# Designing a minibinder for a Thermoprotei protein

The target is a putative phage metallopeptidase domain-containing protein from Thermoprotei.

Target sequence: MIKYVRSRDGEDLLRDIVIILGLDYINLDRVRVVYSYGAKSKAIARIWAVPKIVIETFNLEPLYVIELVSERFDRLSNEDKIKVMIHEILHIPYKFSGGLRAHGRKVNSREVNKLYKKYIKLKEKRI

Starting binder: QEEEEEVVEYEEEGVDEDEAEDLEEIAREFVSTDAMRKVLRASDADTLIVEDPVYELYIDPDGELDYGYYIVVEVNKNGNILRMRLRRIQ

The two are predicted to dock like this:
């Protein structure tokens, strides 16, 4: 049975990335980060959109959960943890319109590395 | 409908069994939630289909494995899963 625990550190990192990179389309009130325990998947992280039928039935705005698979995520360097988070953020559509953006020109390792370098450079300026 | 057996189907192209096991567990827990119970009560249909993508990130030495799953769950009004289908997506 998979257990989920809110990730305060993960949400702090999410907020920091969104603010520093100026990702204004992301509504931070509607994205949560959790640690998961007991997952059988070999994934390091997963991103979930709350199903459209739930969103529509309750007249909600889009909701997302970024799952950090503790068994694999906790071992990562700080650099890799940031890159993983950037990768999951990239699945969120520019309009914050719901659903998830597929892999392609906007979601790939090259784009992640580009944003990571930008993030580090901008974060250094704030010191 | 209380005697109906659950059917789990994979749409086979690229579905990993460990991934599917996680997704099945997550879907069963999701269907049991108070939110989903309220969705079922609000519906006039005897069966609902819940479908949305989940994207998984893998880091391997080559950095090439990243894909998602499209999860389709058919649920009756009692909250029992009648059918679950998993499809790998890019």
């Amino acid at each position: 049975m998979i257990k989920y625990v809110r990730s305060r550190d993960g949400e702090d990192l999410l907020r920091d990335i969104v603010i520093i990179l100026g990702l204004d389309y992301i509504n931070l009130d509607r994205v949560r980060v959790v640690y998961s325990y007991g997952a059988k998947s070999k994934a390091i992280a997963r991103i979930w959109a709350v199903p459209k039928i739930v969103i529509e039935t309750f007249n909600l705005e889009p909701l997302y959960v970024i799952e950090l698979v503790s068994e694999r995520f906790d071992r990562l360097s700080n650099e890799d943890k940031i890159k993983v988070m950037i990768h999951e953020i990239l699945h969120i559509p520019y309009k914050f319109s719901g659903g998830l953006r597929a892999h392609g020109r906007k979601v790939n390792s090259r784009e992640v590395n580009k944003l990571y370098k930008k993030y580090i450079k901008l974060k250094e300026k704030r010191i | 409908q209380e005697e109906e057996e659950e059917v789990v189907e994979y749409e086979e192209e690229g579905v990993d069994e460990d991934e599917a096991e996680d997704l099945e567990e997550i879907a069963r827990e999701f269907v049991s939630t108070d939110a989903m119970r309220k969705v079922l009560r609000a519906s006039d249909a005897d069966t609902l289909i819940v479908e949305d993508p989940v994207y998984e990130l893998y880091i391997d030495p080559d950095g090439e494995l990243d894909y998602g799953y499209y999860i389709v769950v058919e649920v009756n009004k009692n909250g029992n899963i009648l059918r679950m289908r998993l499809r790998r997506i890019q």

Every structure and binding outcome here is computed rather than measured.

(1) Does changing binder I to L at position 49 and Y to L at position 55 strengthen, weaken or preserve binding? I49 has no steady target contact; Y55 pairs its backbone with target I47 and rests against H91 and L100 through H103. Prediction: Weakens it greatly. No reliable complex emerges. Losing the ring is a plausible cause, though neither substitution is isolated. The starting binder remains the working design, the one each variant is built on and compared with.

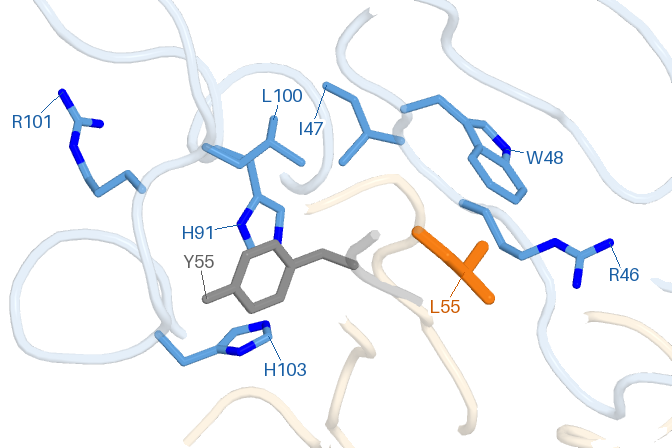
Y to L at position 55, overlaid on the earlier pose, with the old side chain gray, the new one orange and target residues including I47, H91 and L100 blue. Each close-up shows one of several predicted models, with close polar atoms joined by dashes; the text counts only contacts that most of the models share.

(2) Good or bad for binding: P to V at position 53, in the binder's second strand, where proline only grazes target L100? Prediction: Good. Valine brushes target I47, A49 and L100, while binder V54 gains contact with target R46 and binder D66 hydrogen-bonds to target H91. Removing proline probably lets the strand settle better. This becomes the working design.

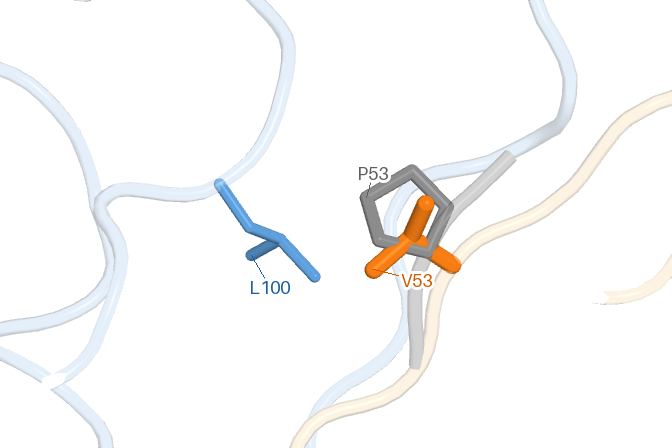
P to V at position 53, beside target L100.

(3) Does binding improve with D to T at position 22 and V to S at position 54? Binder D22, in the first helix, hydrogen-bonds to the backbone of target K40 and S41 and salt-bridges R46; binder V54 touches target R46 and W48. Prediction: No, it declines sharply. The binder has no dependable placement, perhaps for want of the charge, the nonpolar contact or both. Neither substitution is kept.

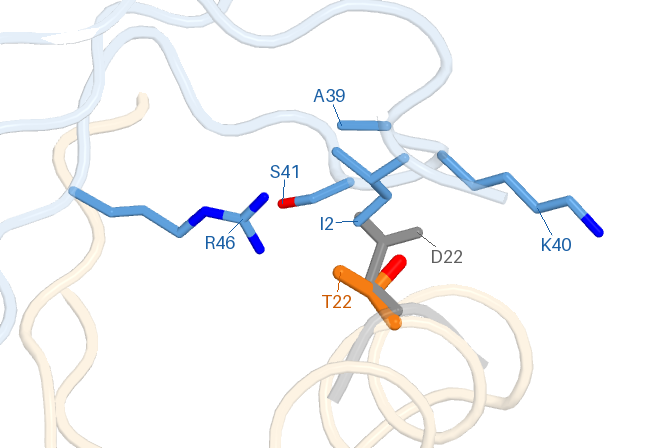
D to T at position 22, with target K40, S41 and R46.

(4) What is your estimate for I to V at position 26 and Y to N at position 55? Binder I26 touches target I2 and W48, while Y55 pairs with target I47 and meets H91, L100 and A102. Prediction: Weaker binding. V26 keeps only target W48, and N55 merely skims target R46 and I47. The smaller side chains probably cover too little surface, and both are dropped.

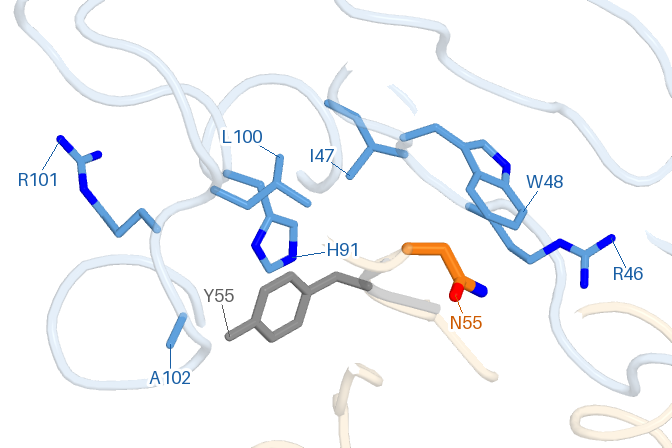
Y to N at position 55, with target R46, I47, H91 and L100.

(5) Good or bad: D to S at position 22, E to R at position 29, F to Y at position 30 and I to M at position 59? Binder D22 holds the target's K40 loop and R46, E29 grazes target M1, F30 meets target P51 and V54, and I59 meets target I44. Prediction: Very bad. No convincing complex forms. Replacing D22 is again a suspect, but the cause cannot be separated out. The working design stands.

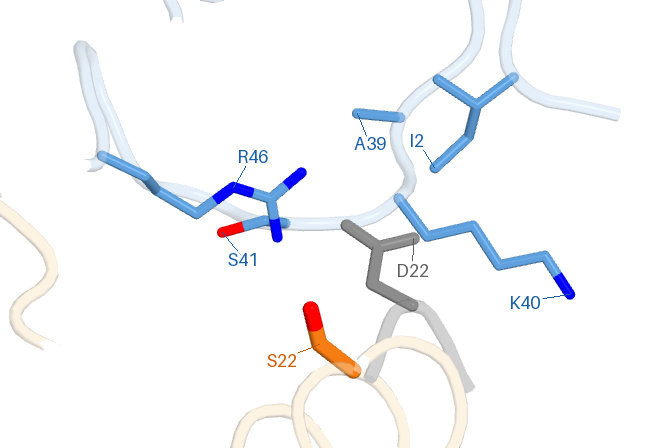
D to S at position 22, with target K40, S41 and R46.

(6) Is binding better with E to K at position 19 and K to R at position 38? Binder E19 hydrogen-bonds to target S41, and K38 lies against target F58. Prediction: No, it is far worse. The binding arrangement becomes uncertain, possibly because K19 brings positive charge near target K40, K42 and R46. Both substitutions are discarded.

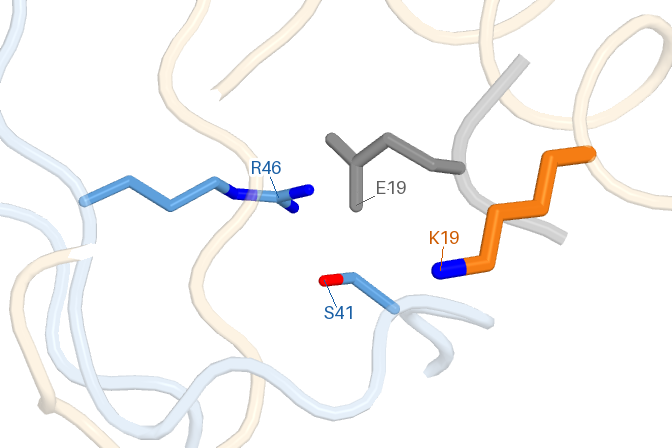
E to K at position 19, overlaid on the earlier pose, with target S41 and R46.

(7) Does Y to V at position 55 strengthen, weaken or preserve binding? The tyrosine pairs with target I47 and rests on H91, L100 and A102. Prediction: Weakens it greatly. This substitution alone leaves no reliable complex and is not kept. Valine suits strands, but is probably too short to fill the ring's place.

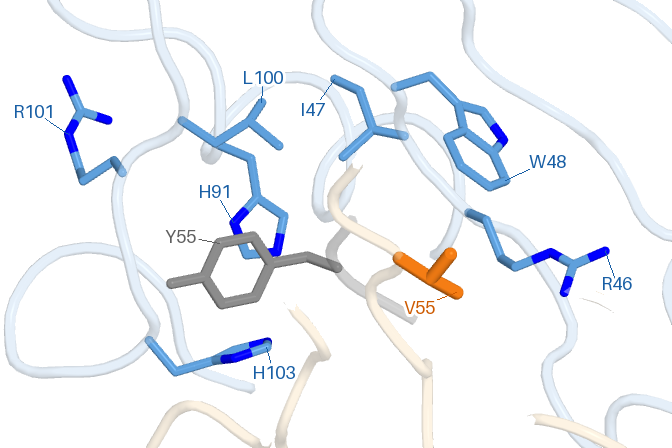
Y to V at position 55, with target I47, H91 and L100.

(8) Good or bad: L to F at position 57, where leucine pairs its backbone with target I44 and A45 and touches V84 and H87? Prediction: Neither. Phenylalanine makes the same contacts, though binder D52 slips off target P51. The site appears to accept a ring without rewarding it, so leucine stays.

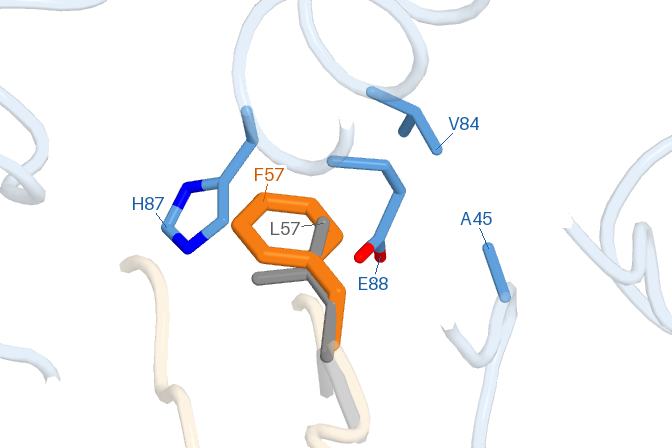
L to F at position 57, with target A45, V84 and H87.

(9) Does binding improve with A to L at position 35 and V to L at position 53? Binder A35, in the second helix, hardly reaches target F58, and V53 brushes target I47, A49 and L100. Prediction: Yes, it improves. L35 settles against target V54 and F58, while L53 pairs its backbone with target A49 and touches P51. Fuller hydrophobic cover, longer strand pairing or both could explain the gain. Both enter the working design.

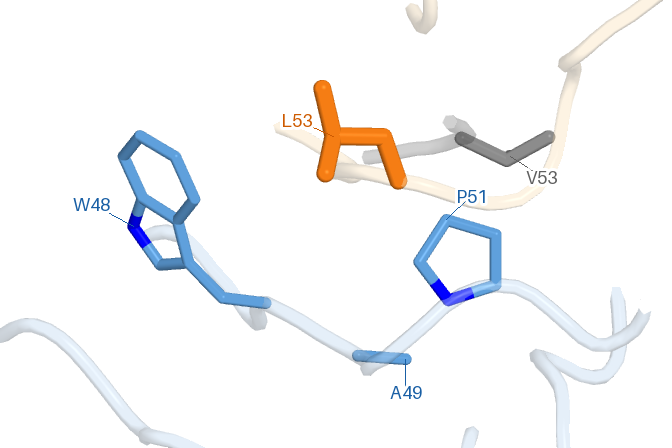
V to L at position 53, with target W48, A49 and P51.

(10) What is your estimate for E to Y at position 56? The glutamate hydrogen-bonds to target S41, touches A43 and salt-bridges R46. Prediction: Weaker binding. Y56 instead pairs with target I47 and meets H91, L100, A102 and H103, largely the partners of binder Y55. Binder L53 also loses its bond to target A49, suggesting that the strand slips out of register as well as losing a salt bridge. Glutamate stays.

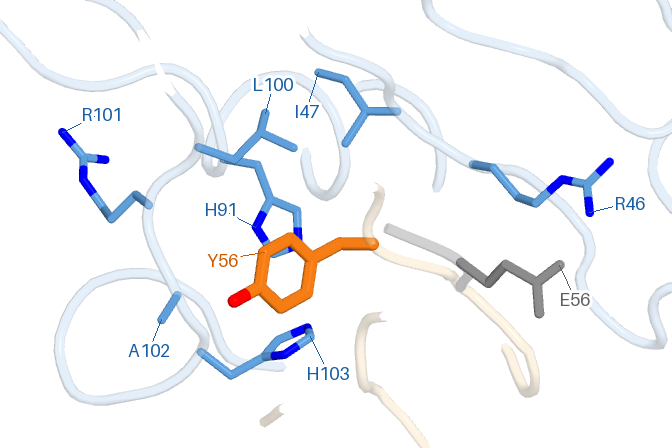
E to Y at position 56, with target R46, I47, H91 and H103.

(11) Good or bad: E to Q at position 21, D to A at position 52, E to W at position 56 and L to W at position 57? Binder E21 and E56 salt-bridge target K40 and R46 respectively, D52 bonds to the backbone of target K52, and L57 touches target V84, H87 and E88. Prediction: Bad. Q21 hydrogen-bonds to target K40, A52 grazes P51, W56 meets A43 and R46, and W57 meets K83, V84 and H87. The added bulk seemingly fails to repay the lost salt bridges and hydrogen bonds. None is kept.

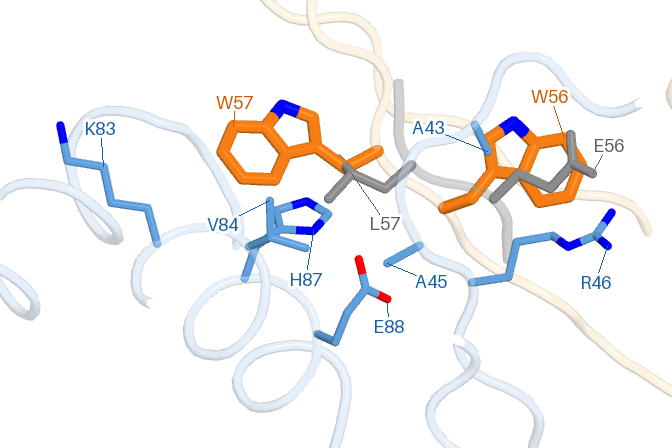
L to W at position 57 and E to W at position 56, with target R46, K83, V84 and H87.

(12) Is binding better with Y to I at position 58 and I to A at position 89? Binder Y58 lies against target K42 and A43, and I89, in a loop, against target H103. Prediction: Yes, it is better. I58 only skims target K42 through I44, A89 still meets target H103, and binder D18 and Y67 gain target K40 and H103 respectively. The contacts do not clearly explain the gain. Both substitutions carry forward.

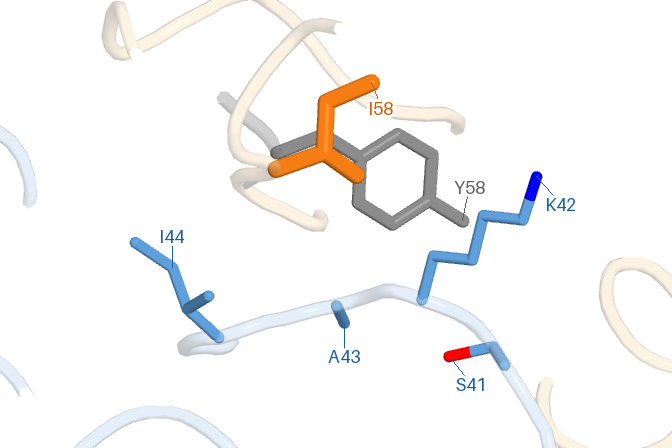
Y to I at position 58, with target K42, A43 and I44.

(13) Stronger, weaker or unchanged: E to A at position 21, L to K at position 53, Y to E at position 55 and E to M at position 56? The original glutamates salt-bridge target K40 and R46, while L53 and Y55 pair with target A49 and I47. Prediction: Much weaker. The binder shifts, both salt bridges vanish and K53 loses the backbone pairing, although E55 still bonds to target I47. Several losses probably add up. The working design stands.

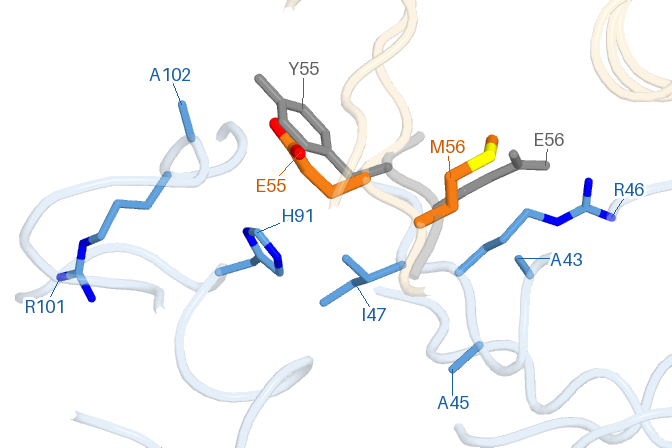
Y to E at position 55 and E to M at position 56, with target R46, I47 and H91.

(14) Good or bad: D to E at position 18, I to F at position 26, L to Y at position 35 and Y to V at position 67? In order, the old residues touch target K40; R46 and W48; V54 and F58; and H103. Prediction: Very bad. Most contacts persist, but F26 loses target R46 and V67 has no steady partner. The new rings may crowd the helices, though the contacts hardly explain so large a drop. All are discarded.

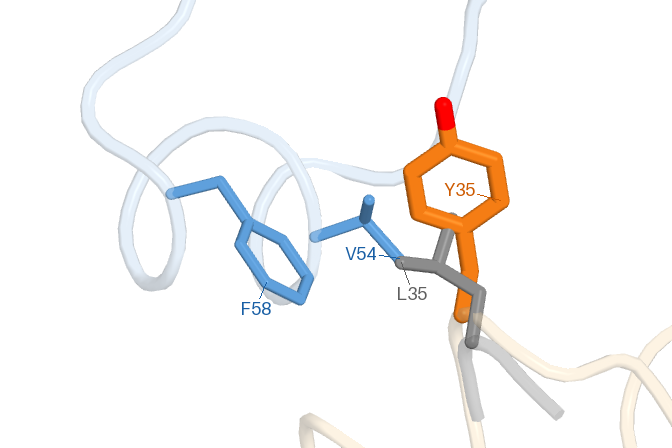
L to Y at position 35, with the old binder overlaid on the new pose, beside target V54 and F58.

(15) Does binding improve with E to Q at position 29, S to R at position 43, D to F at position 52 and N to R at position 80? Of these, only D52 steadily contacts the target, at P51, G99 and the K52 backbone. Prediction: Yes, it improves. Q29 hydrogen-bonds to the backbone of target I2, R43 bonds to target T57, and F52 covers target W48 and P51; R80 finds no steady partner. Binder L23 also reaches target R46 and W48. Nonpolar burial and new hydrogen bonds may both contribute. This becomes the working design.

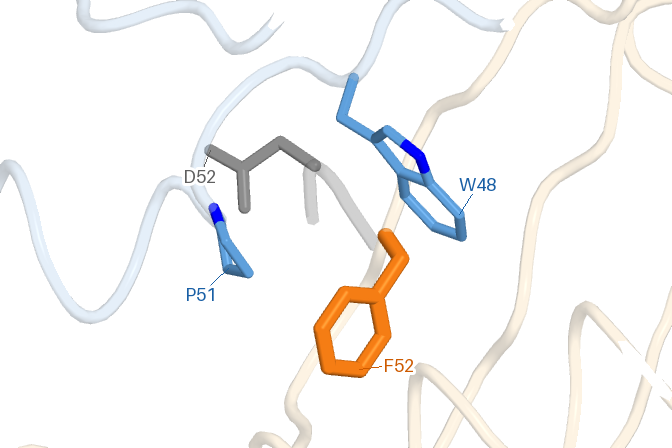
D to F at position 52, with the old binder overlaid on the new pose, beside target W48 and P51.

(16) What is your estimate for L to Y at position 57 and I to V at position 59? Binder L57 pairs with target I44 and A45 and touches V84 and H87; I59 touches target I44. Prediction: Binding is preserved. These contacts all survive, and binder I58 gains target A43. Both sites seem to allow some variation in size. The working design is unchanged.

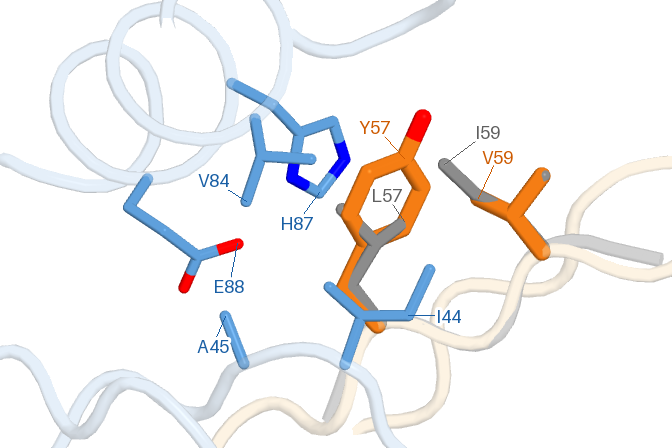
L to Y at position 57 and I to V at position 59, with target I44, V84 and H87.

(17) Good or bad: D to W at position 22, K to F at position 38, V to L at position 54 and D to L at position 66? Binder D22 grips target K40, S41 and R46, and K38 grazes target F58. Binder V54 meets target R46 and W48, and D66 hydrogen-bonds to target H87, H91 and H103. Prediction: Very bad. No trustworthy complex results, plausibly because hydrophobic side chains cannot reproduce either aspartate's polar network. Nothing carries forward.

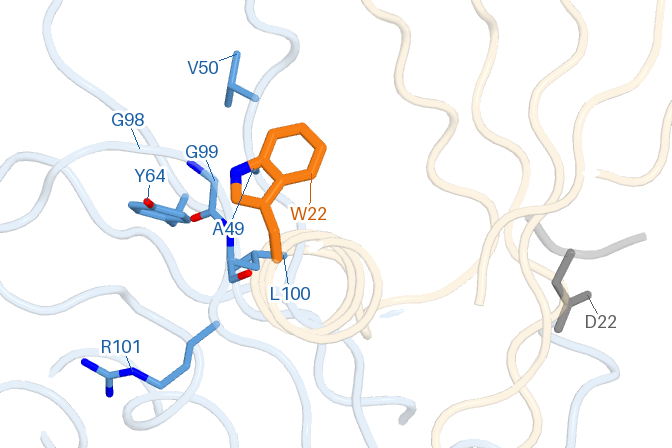
D to W at position 22, overlaid on the earlier pose, with target residues including A49, Y64 and L100.

(18) Is binding better with E to M at position 25 and E to I at position 51? Binder E25 touches target M1 and I2 and bonds to the I2 backbone; E51 skims target P51 and K52. Prediction: No, it is on a par. M25 keeps the packing without the hydrogen bond, and I51 hardly meets target P51. New packing by binder Q29 against target M1 and I2 may compensate. Both glutamates stay.

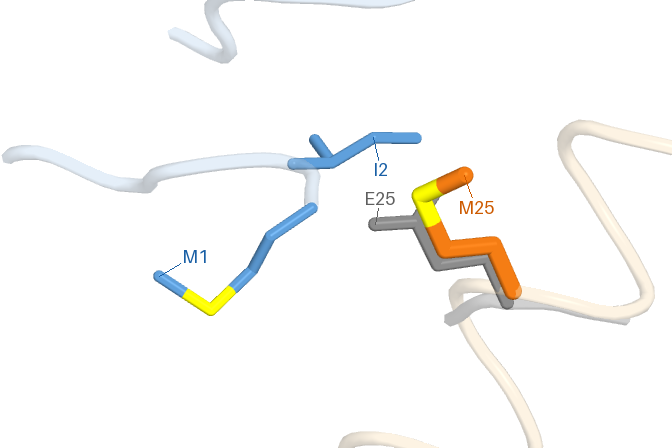
E to M at position 25, with target M1 and I2.

(19) Stronger, weaker or unchanged: L to V at position 53 and E to S at position 64? Binder L53 pairs with target A49 and touches G99 and L100; E64 brushes target H87 and S109. Prediction: About unchanged. V53 keeps the bond to target A49 and the L100 contact, while S64 grazes target S109. Backbone pairing probably matters more at position 53 than the choice between these side chains. Neither substitution is adopted.

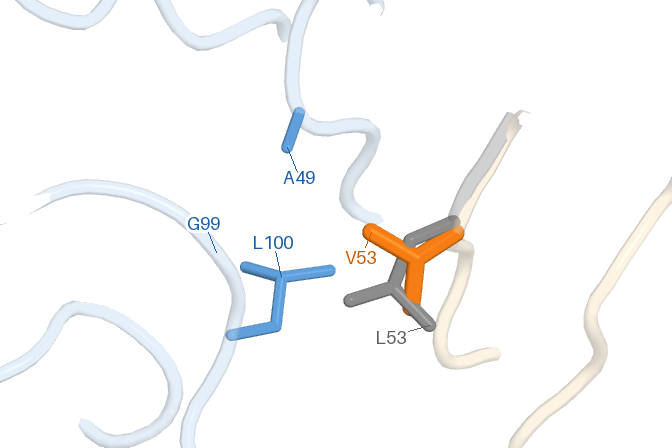
L to V at position 53, with target A49, G99 and L100.

The best design overall is variant 15, predicted to bind far better than the starting binder, with a confidently modelled interface. It differs from the start by carrying Q29, L35, R43, F52, L53, I58, R80 and A89.

Final binder: QEEEEEVVEYEEEGVDEDEAEDLEEIARQFVSTDLMRKVLRARDADTLIVEFLVYELIIDPDGELDYGYYIVVEVNKNGRILRMRLRRAQ

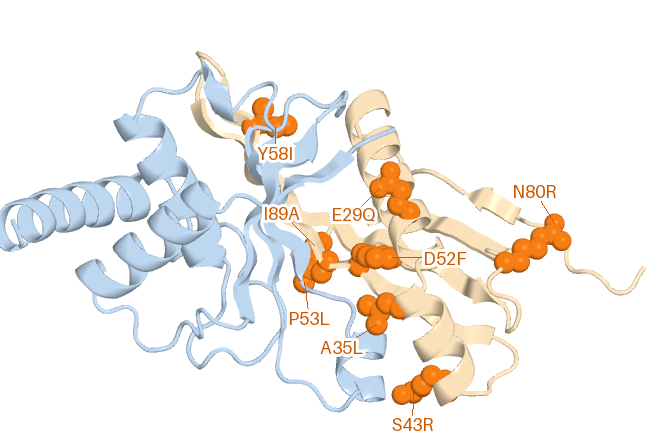
The final complex, with the target pale blue, the binder pale orange and side chains that differ from the start as orange spheres.

For this target, the predictions favor a binder strand whose positions 53, 55 and 57 pair with the target backbone from A49 back to I44. Position 53 does best with leucine or valine rather than proline. Position 55 favors tyrosine against target H91, L100 and A102, and position 56 favors glutamate beside target R46. Position 57 accepts leucine, phenylalanine or tyrosine about equally.

Around that strand, they favor acidic side chains at binder positions 19, 21 and 22, near the target's basic K40 loop and R46, and aspartate at position 66 among the target histidines. Hydrophobic binder residues L23, I26, F52, V54 and I71 cover target W48, while binder F30, L35 and V39 cover the target helix bearing V54 and F58. Binder Q29 and R43 add hydrogen bonds. These preferences are less certain individually, since they rest on modelled contacts and combined substitutions.

The predictions argue against shrinking binder Y55 or trading E56 for an aromatic residue. With less certainty about the cause, they also disfavor replacing D22, reversing the charge at position 19, and putting rings at positions 26 and 35.